# Reading a Designed Interface, One Replacement at a Time

The target is the DUF434 domain-containing protein from a Bacteroidota bacterium.

Target sequence: MNKLSGQFISAIHDYQYLMERHYAEKSTLKLVSDRYALSGEERSVLFRGVITKEVVKKRKNKLIARPESGSSFIIDGYNVIRTVGSYLTGNLVFVAMDGFIRDVSEIHKKSVKDDIVFRAVDLILVTLKSLQPINVLFYLDMPVSKSGELADYISRSLSSQELTGNAETVHSPDHHLKKAEMGIVCTSDSVIIDECHLSVFDLARRTLDLHFSPEFICLTDST

Starting sequence of the binder, a minibinder of 94 residues: MSGLSEEELLSLPDRARSSQRLRARIKRLIYVMAYNSDDFPEGSEAKRRFDEILEELKELEESIGKDFDEYSEEEWERVVAVLERAYEILKKYM

The two are predicted to dock like this:
Amino acid sequence: MNKLSGQFISAIHDYQYLMERHYAEKSTLKLVSDRYALSGEERSVLFRGVITKEVVKKRKNKLIARPESGSSFIIDGYNVIRTVGSYLTGNLVFVAMDGFIRDVSEIHKKSVKDDIVFRAVDLILVTLKSLQPINVLFYLDMPVSKSGELADYISRSLSSQELTGNAETVHSPDHHLKKAEMGIVCTSDSVIIDECHLSVFDLARRTLDLHFSPEFICLTDST
Amino acid sequence: MSGLSEEELLSLPDRARSSQRLRARIKRLIYVMAYNSDDFPEGSEAKRRFDEILEELKELEESIGKDFDEYSEEEWERVVAVLERAYEILKKYM
């Protein structure tokens, strides 16, 4: 998918309309996907990117476009790394209706190589350096394979970039991010955005913008 | 190929104002080609073609340190030819 077709725009409007009327998500996605003969990629964009108007407004009120110098960042590590990594592997990354970038869930069908994960981290840290943070904290999900190795890589890389911060493996990054009382949360995970108490910054989007100047497909323009 | 449009790859920007954007497009293409080359068997035609174009892209990325106003038409045509071949290879094997 490299452009919104008129047929896909119609599918977006139908799906959003039915979701506004509280139709079941799974059934609605199937109905609309079948009606418009949507591809797997289009179906994923619909599911991950079409959001009810009230929820869009709430999320946009939390979204911060330009963090101030000296900000403290608390990062949903795998979420941000995966989104950047998906872009690096040629997968679709798009702007959802709430203004956050999201990928289609295709990266998990191939074994993700450590090199791409480390390359995504390197780009993220250059981006963080440009924001002049006072502190950077990555939370990584402990049960994920090699999470300790990744945490060590991030911590060493922070030090070599002269950034104050750390990466921690924890049992529930979601829990820590939702309960955080100070700083800016970096994620595109909708549950964390909705439930956290802080402003949210789309670090993956800033990273891709800085390094690639991409022209994202934007669902915000489908209305 | 998801996330990369044929129009985006072939729609080259204004020479003077686009060297940063061209470099950024080449940089992404290097990541994509390198990542997918490892999926092909050693000695396969696909791996050979991916590795060849990857080397050309890396050389091109290193040379884009100058403004495009300094490129001759011949140099510019070579840049476009490399990008078109990269897209063609991606389209054939992806």
């Amino acid at each position: 998918m490299n452009k919104l077709s008129g047929q896909f725009i119609s599918a977006i409007h139908d799906y959003q309309y039915l979701m506004e009327r509280h139709y079941a998500e799974k059934s609605t996605l199937k109905l609309v996907s079948d009606r418009y003969a949507l591809s797997g990629e289009e179906r994923s964009v619909l599911f991950r990117g079409v959001i009810t108007k009230e929820v869009v407004k709430k999320r946009k009120n939390k979204l911060i476009a330009r963090p101030e110098s000296g900000s403290s960042f608390i990062i949903d590590g795998y979420n941000v790394i995966r989104t950047v990594g998906s872009y690096l592997t040629g997968n679709l990354v798009f702007v959802a209706m709430d203004g956050f970038i999201r990928d289609v869930s295709e990266i998990h069908k191939k074994s993700v190589k450590d090199d791409i994960v480390f390359r995504a981290v390197d780009l993220i840290l250059v981006t963080l350096k440009s924001l002049q943070p006072i502190n950077v904290l990555f939370y990584l999900d402990m049960p994920v394979s090699k999470s300790g190795e990744l945490a060590d890589y991030i911590s060493r890389s922070l030090s070599s970039q002269e950034l104050t911060g750390n990466a921690e493996t924890v049992h529930s990054p979601d829990h820590h991010l939702k309960k955080a009382e100070m700083g800016i949360v970096c994620t595109s995970d909708s549950v964390i955005i909705d439930e956290c108490h802080l402003s949210v910054f789309d670090l993956a989007r800033r990273t891709l913008d800085l390094h690639f100047s991409p022209e994202f497909i934007c669902l915000t323009d489908s209305t | 190929m998801s996330g990369l449009s044929e129009e985006e790859l072939l729609s080259l920007p204004d020479r003077a104002r686009s060297s940063q954007r061209l470099r950024a497009r080449i940089k992404r293409l290097i990541y994509v080609m390198a990542y997918n080359s490892d999926d092909f068997p050693e000695g396969s035609e696909a791996k050979r073609r991916f590795d060849e174009i990857l080397e050309e892209l890396k050389e091109l990325e290193e040379s884009i340190g100058k403004d495009f106003d300094e490129y001759s038409e011949e140099e510019w045509e070579r840049v476009v030819a490399v990008l078109e071949r990269a897209y063609e290879i991606l389209k054939k094997y992806m």

All structures, contacts and changes in binding described here are a computational model's predictions; none was observed in an experiment.

1. The first round makes one replacement in the binder's first helix, Glu8 to Thr. Seemingly, the variant's affinity for the target is higher than that of the starting design, so the replacement is carried forward. Glu8 sits near the target's Glu215, a residue of like charge. Thr8 instead rests against the target's Ile217, and in the shifted pose the binder's Leu4 meets the target's Leu92 and Ile217. Removing a negative charge from an acidic neighbor probably helps.

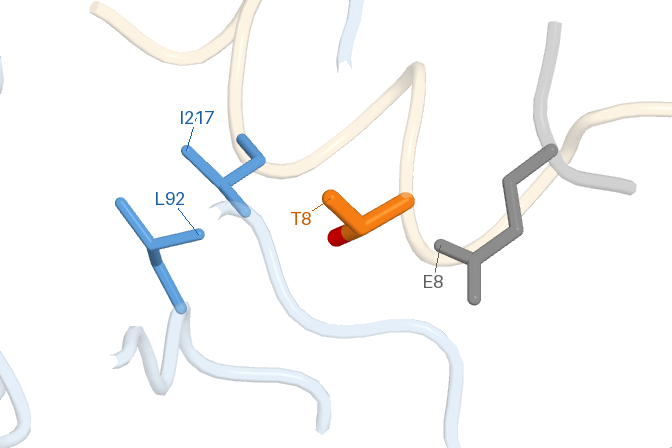
Glu8 to Thr, with the old side chain in gray, the new one in orange and the target's Leu92 and Ile217 in blue. Each close-up shows one of several predicted models, with close polar atoms joined by dashes; the text counts only contacts that most of the models share.

2. This round combines Met1 to Trp, Glu7 to Ser and Tyr31 to Phe. Predicted target affinity versus the best design so far: lower. The replacements are dropped. Trp1 gains contact with the target's Gly90, while Ser7 loses a slight contact with its Lys3. Phe31, in the second helix, still touches the target's Leu88, Arg119 and Phe212. What it lacks is tyrosine's polar hydroxyl, which may matter here, though the three changes cannot be separated.

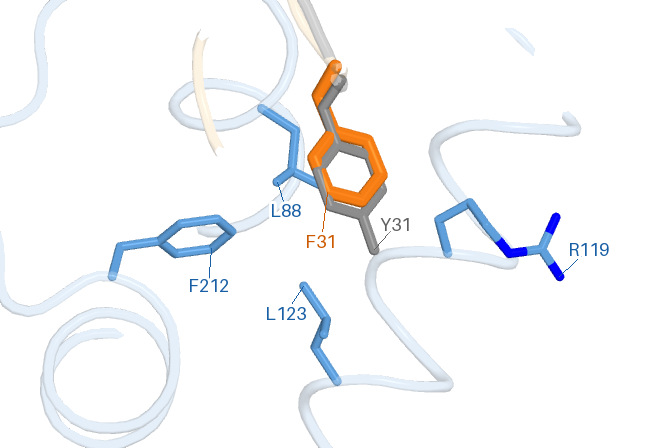
Tyr31 to Phe, near the target's Leu88, Arg119, Leu123 and Phe212.

3. Three replacements fall in the second helix: Arg28 to Asn, Tyr31 to Met and Tyr35 to Phe. This variant binds the target much worse, probably, and is not kept. In the best design so far, Arg28 hydrogen-bonds to the target's backbone at Tyr87 and Asn91, Tyr31 covers Leu88, Arg119 and Phe212, and Tyr35 lies against Thr89, Lys113 and Ile116. The model cannot place the variant with confidence, so its new contacts cannot be read. Losing a charge and two aromatic hydroxyls at once plausibly weakens the site.

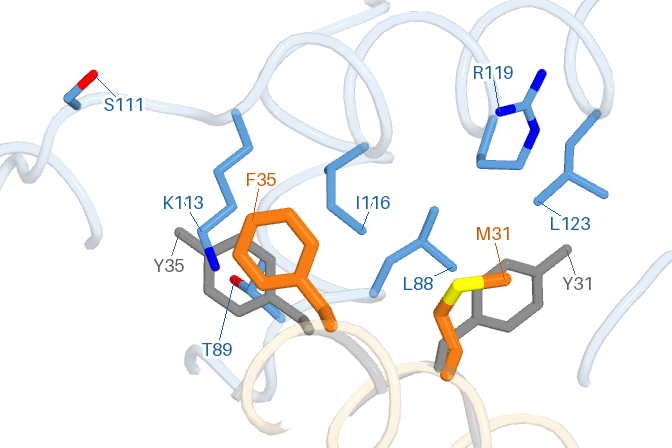
Tyr31 to Met and Tyr35 to Phe, with the variant laid onto the earlier pose, near the target's Leu88, Thr89, Ser111, Lys113, Ile116, Arg119 and Leu123.

4. The first helix receives Glu6 to Arg, Glu7 to Arg and Leu10 to Phe. Seemingly, the affinity for the target is about the same as that of the best design so far, which stays in place. Arg6 hydrogen-bonds to the target's Asn91 and, like Phe10, touches Gly90. Meanwhile the binder's Ser5 loses its hydrogen bonds to the target's Glu41, and Thr8 leaves Ile217. The gains and losses may simply offset each other.

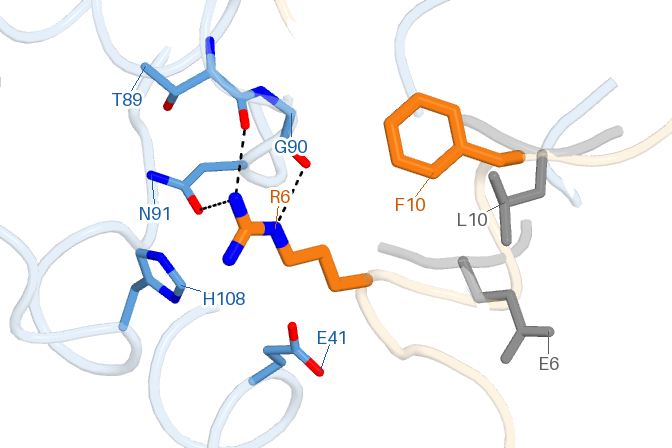
Glu6 to Arg and Leu10 to Phe, near the target's Glu41, Thr89, Gly90, Asn91 and His108.

5. Larger aromatic side chains enter the second helix: Arg28 to Tyr, Tyr31 to Trp and Asn36 to Tyr. Predicted target affinity versus the best design so far: much lower. None is retained. Arg28 gives up its hydrogen bonds to the target's backbone at Tyr87 and Asn91, Tyr31 its place beside Leu88, Arg119 and Phe212, and Asn36 only a slight contact with Thr89. Again the model has no trustworthy placement for the variant. The added bulk may not fit.

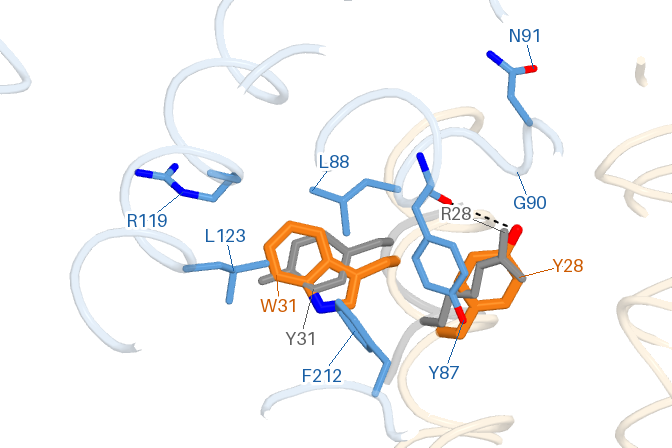
Arg28 to Tyr and Tyr31 to Trp, near the target's Tyr87, Leu88, Gly90, Asn91, Arg119, Leu123 and Phe212.

6. This round joins Ala24 to Gly, in the second helix, with Phe68 to Gln, in a loop, and Glu84 to Lys, in the fourth helix. The variant binds the target much better, probably, and all three replacements are carried forward. Positions 68 and 84 have no steady contact with the target before or after. Gly24 touches the target's Phe212 more lightly than Ala24 did, yet the binder's Arg21 gains hydrogen bonds to the target's backbone at Ser213 and Pro214. The smaller residue may permit a closer approach, but the credit cannot be divided among the three.

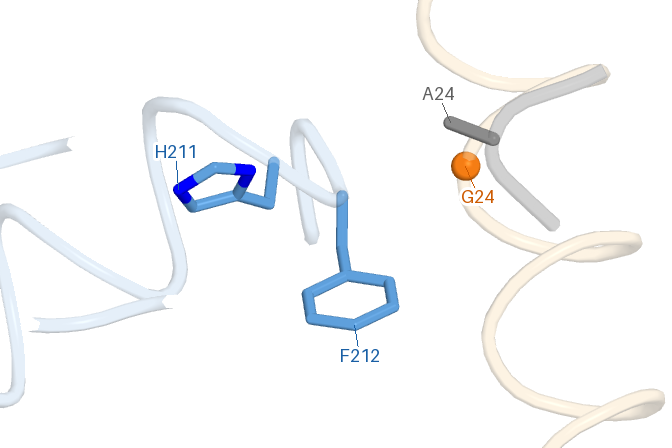
Ala24 to Gly, near the target's His211 and Phe212.

7. A single replacement, Asp38 to Glu, lengthens an acidic side chain in the second helix. Seemingly, the variant's affinity for the target is about the same as that of the best design so far, so Asp38 stays. Both residues lie close to the target's Asp115, which carries the same charge. Since the charge is unchanged, a similar result is unsurprising, even though Arg21 loses its hydrogen bond at Ser213.

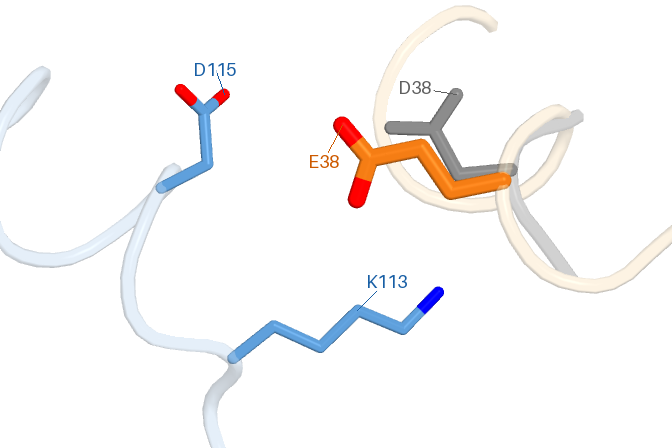
Asp38 to Glu, near the target's Lys113 and Asp115.

8. Here Arg17 to Tyr, Gly24 to Ala and Tyr31 to Trp are made together. Predicted target affinity versus the best design so far: much lower. All three are set aside. Tyr17 exchanges a salt bridge with the target's Glu215 for a hydrogen bond, and Ala24 regains fuller contact with Phe212. Trp31 touches more of the target than Tyr31, reaching Ile116 and Arg119, but Arg21 loses its hydrogen bonds at Ser213 and Pro214. More contact does not guarantee better predicted binding.

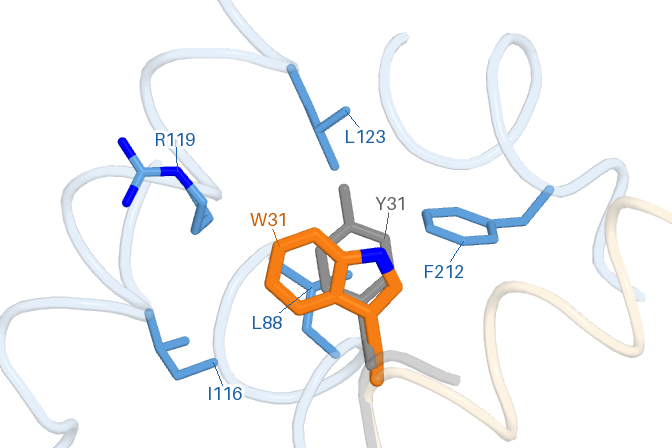
Tyr31 to Trp, near the target's Leu88, Ile116, Arg119, Leu123 and Phe212.

9. Three small changes in nonpolar residues come together: Gly24 to Ala, Val32 to Ile and Val80 to Leu. This variant binds the target much worse, probably, and is not adopted. Ala24 again lies more fully against the target's Phe212. Ile32 touches Thr89 and Gly90, but the backbone hydrogen bonding between Val32 and the target's Leu88 is gone. Position 80 makes no steady contact. Extra bulk at 24 or 32 may disturb the close approach of the helix.

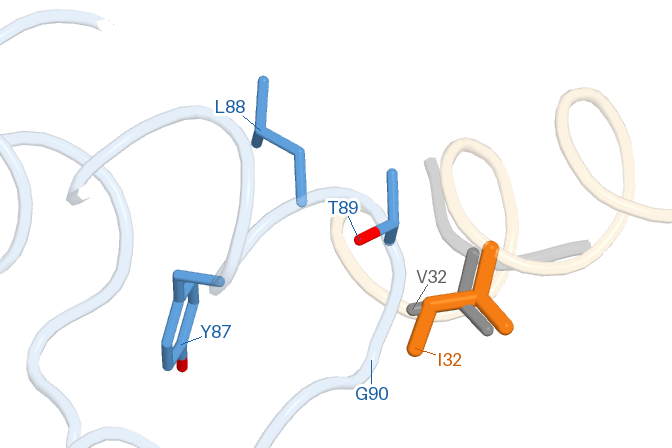
Val32 to Ile, near the target's Tyr87, Leu88, Thr89 and Gly90.

10. The only replacement is Ser5 to Gly, in the first helix. Seemingly, the affinity for the target is about the same as that of the best design so far, and Ser5 is kept. Gly5 has no side chain to hydrogen-bond with the target's Glu41, but its backbone still does so. Elsewhere, the binder's Asp39 gains a salt bridge with Lys110, while Arg21 loses its hydrogen bond at Ser213. The serine side chain seems to add little on balance.

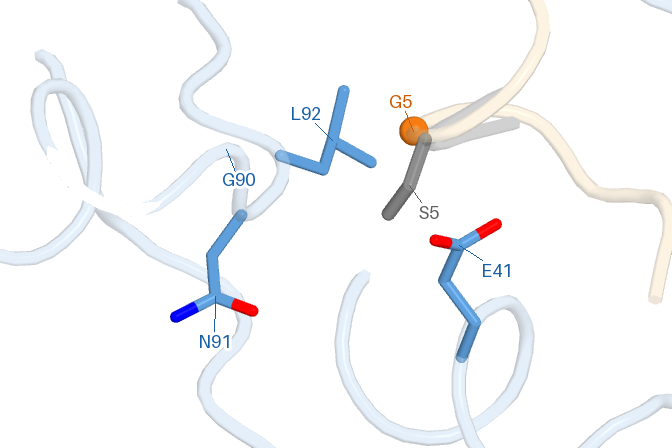
Ser5 to Gly, near the target's Glu41, Gly90, Asn91 and Leu92.

11. This round brings in Leu4 to Glu, Arg17 to Tyr and Tyr31 to Asn. Predicted target affinity versus the best design so far: lower. The trio is not carried forward. Leu4 had lain against the target's Glu41, Leu92 and Ile217; Glu4 has no steady contact. Tyr17 replaces a salt bridge to Glu215 with a hydrogen bond, and Asn31 keeps Leu88, gains a hydrogen bond to Arg119 and loses Phe212. A charged side chain probably suits the nonpolar surroundings of position 4 poorly.

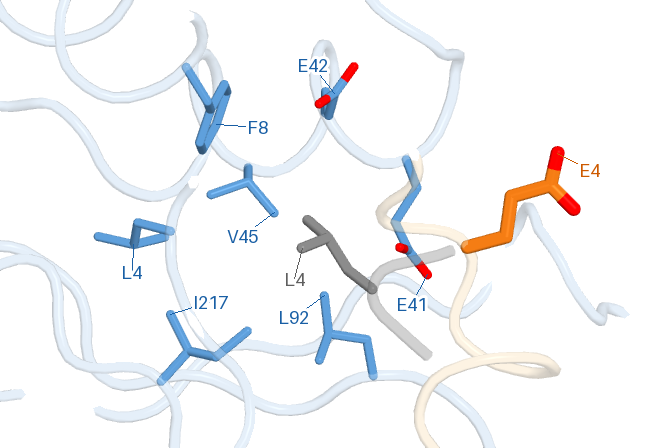
Leu4 to Glu, near the target's Leu4, Phe8, Glu41, Glu42, Val45, Leu92 and Ile217.

12. The next set is Glu7 to Gln, Arg17 to Trp and Lys27 to Leu. This variant binds the target better, probably, and becomes the best design so far. Gln7 keeps a slight contact with the target's Lys3. Trp17 makes no steady contact, so the salt bridge from Arg17 to Glu215 is lost. Leu27 still lies against Phe212, where a nonpolar side chain is a natural partner for an aromatic ring. That match may explain the gain, but no round isolates it.

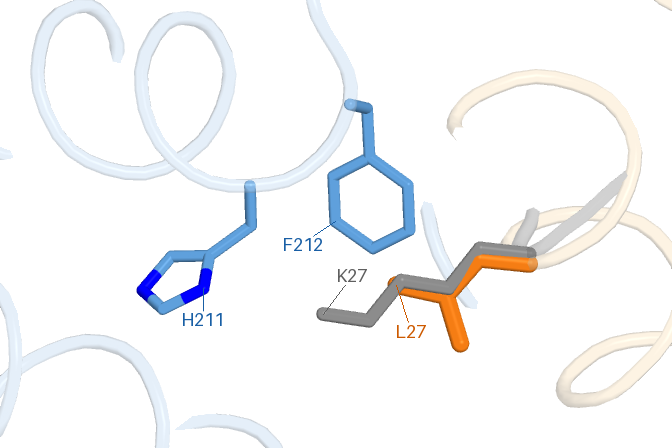
Lys27 to Leu, near the target's His211 and Phe212.

13. Gln7 to His, Gln20 to Glu and Arg21 to Ile are tested together. Seemingly, the variant's affinity for the target is much lower than that of the best design so far, and the replacements are dropped. His7 gains contacts with the target's Met1, Asn2 and Ile217. Ile21, however, cannot form Arg21's salt bridge with Glu215, and touches His211, Phe212 and Ser213 instead. Leu27 also loses Phe212. The missing positive charge at 21 is a likely contributor.

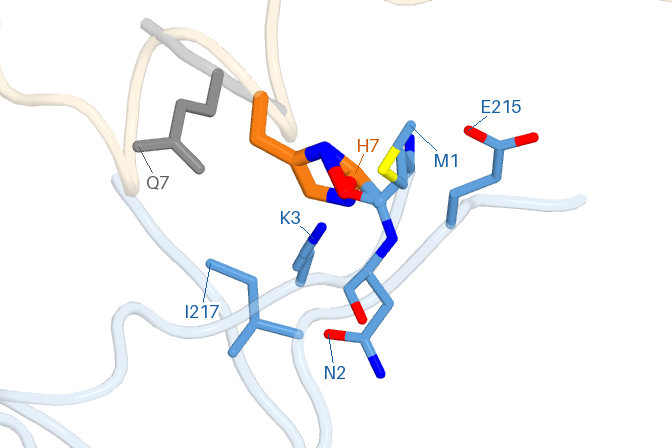
Gln7 to His, near the target's Met1, Asn2, Lys3, Glu215 and Ile217.

14. This round combines Leu4 to Asn, Ser11 to Pro and Arg21 to Lys. Predicted target affinity versus the best design so far: lower. None is kept. Lys21 preserves the salt bridge with the target's Glu215, and position 11 has no steady contact either way. Asn4 leaves Leu92 and Ile217 for slight contacts around Gly90, the pose shifts, and Ser5 loses its hydrogen bonds to Glu41. Polar Asn4 is probably a poor substitute for leucine.

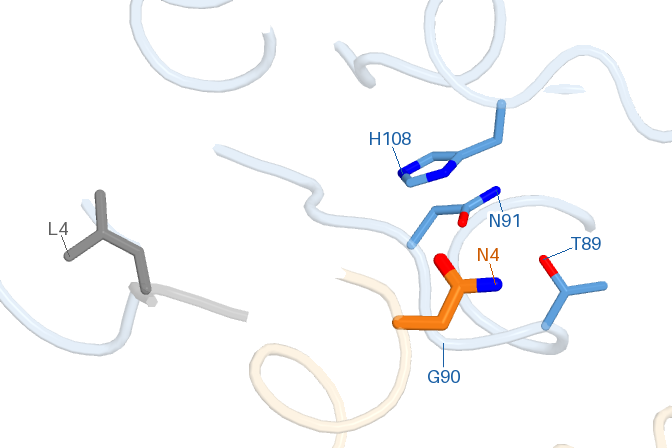
Leu4 to Asn, near the target's Thr89, Gly90, Asn91 and His108.

15. Leu4 to Arg, Gly24 to Ile and Tyr35 to Phe are introduced at once. This variant binds the target much worse, probably, and is rejected. Tyr35 had hydrogen-bonded to the target's backbone at Ser111 and lain against Thr89, Lys110, Lys113 and Ile116. Phenylalanine has no hydroxyl with which to replace that bond. The model gives no reliable placement, so the separate effects remain unknown.

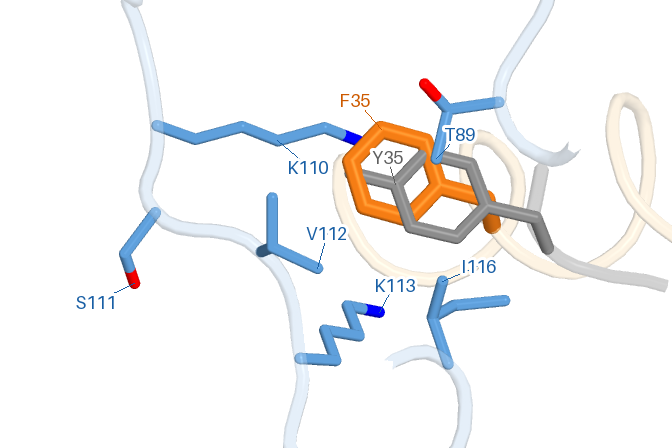
Tyr35 to Phe, near the target's Thr89, Lys110, Ser111, Val112, Lys113 and Ile116.

16. The set here is Gln20 to Arg, Arg21 to Lys and Glu88 to Ala. Seemingly, the affinity for the target is about the same as that of the best design so far, which remains unchanged. Lys21 keeps both the contact and the salt bridge with the target's Glu215, as its positive charge would suggest. Arg20 makes only slight contacts, and position 88 makes none that is steady.

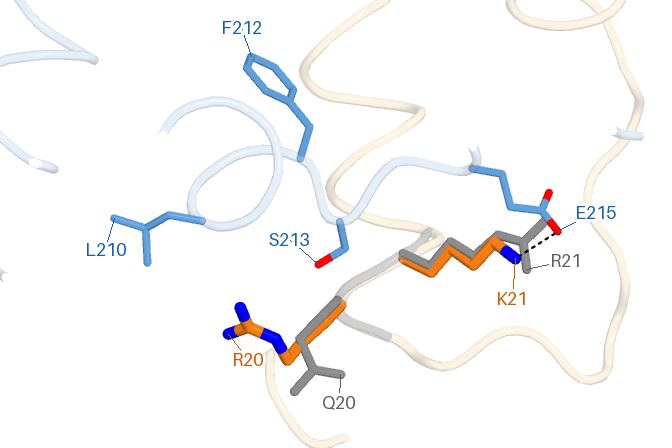
Gln20 to Arg and Arg21 to Lys, near the target's Leu210, Phe212, Ser213 and Glu215.

17. Leu4 to Val, Gln7 to Glu and Gly24 to Asn are made together. Predicted target affinity versus the best design so far: much lower. The replacements are discarded. Val4, though nonpolar, has no steady contact where Leu4 met the target's Leu92 and Ile217; it is probably too short. Glu7 still touches Lys3 slightly, and Asn24 lies more fully against Phe212.

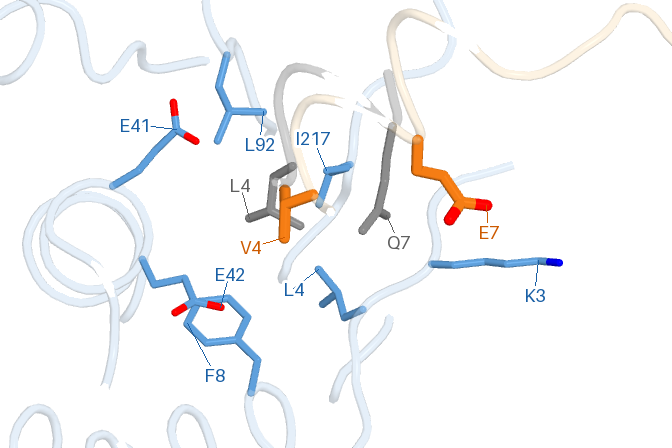
Leu4 to Val and Gln7 to Glu, near the target's Lys3, Leu4, Phe8, Glu41, Glu42, Leu92 and Ile217.

The best design overall is the one from round 12, which carries Glu7 to Gln, Glu8 to Thr, Arg17 to Trp, Ala24 to Gly, Lys27 to Leu, Phe68 to Gln and Glu84 to Lys. Its predicted affinity is much higher than that of the starting design.

Final sequence of the binder: MSGLSEQTLLSLPDRAWSSQRLRGRILRLIYVMAYNSDDFPEGSEAKRRFDEILEELKELEESIGKDQDEYSEEEWERVVAVLKRAYEILKKYM

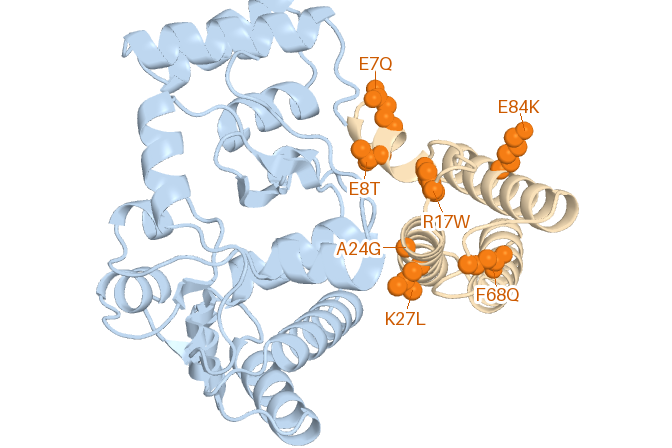
The whole final complex, with the target in pale blue, the binder in pale orange and the side chains that differ from the start as orange spheres.

What does this target want from a binder? The predictions favor a second helix that keeps Arg28 for the target's backbone at Tyr87 and Asn91, Tyr31 for the surface around Leu88 and Phe212, and Tyr35 for the region from Thr89 to Ile116. Every variant that changes one of these does worse, though always in company with other replacements. Position 21 calls for a positive charge facing Glu215: lysine appears to serve as well as arginine, while isoleucine appears in a much weaker variant.

At position 4, a nonpolar side chain of leucine's length suits Leu92 and Ile217; glutamate, asparagine, arginine and valine all appear in weaker variants. At position 8, threonine is favored over glutamate, the clearest single lesson here. Position 24 seems to want glycine, since alanine, isoleucine and asparagine each accompany a large predicted loss, and leucine at 27 looks suitable beside Phe212. Neither is proven alone. Ser5 to Gly and Asp38 to Glu change little.

The predictions therefore advise against placing acidic side chains near Glu215, adding bulk at position 24, or trading the helix's key tyrosines and arginine for residues that merely fill space.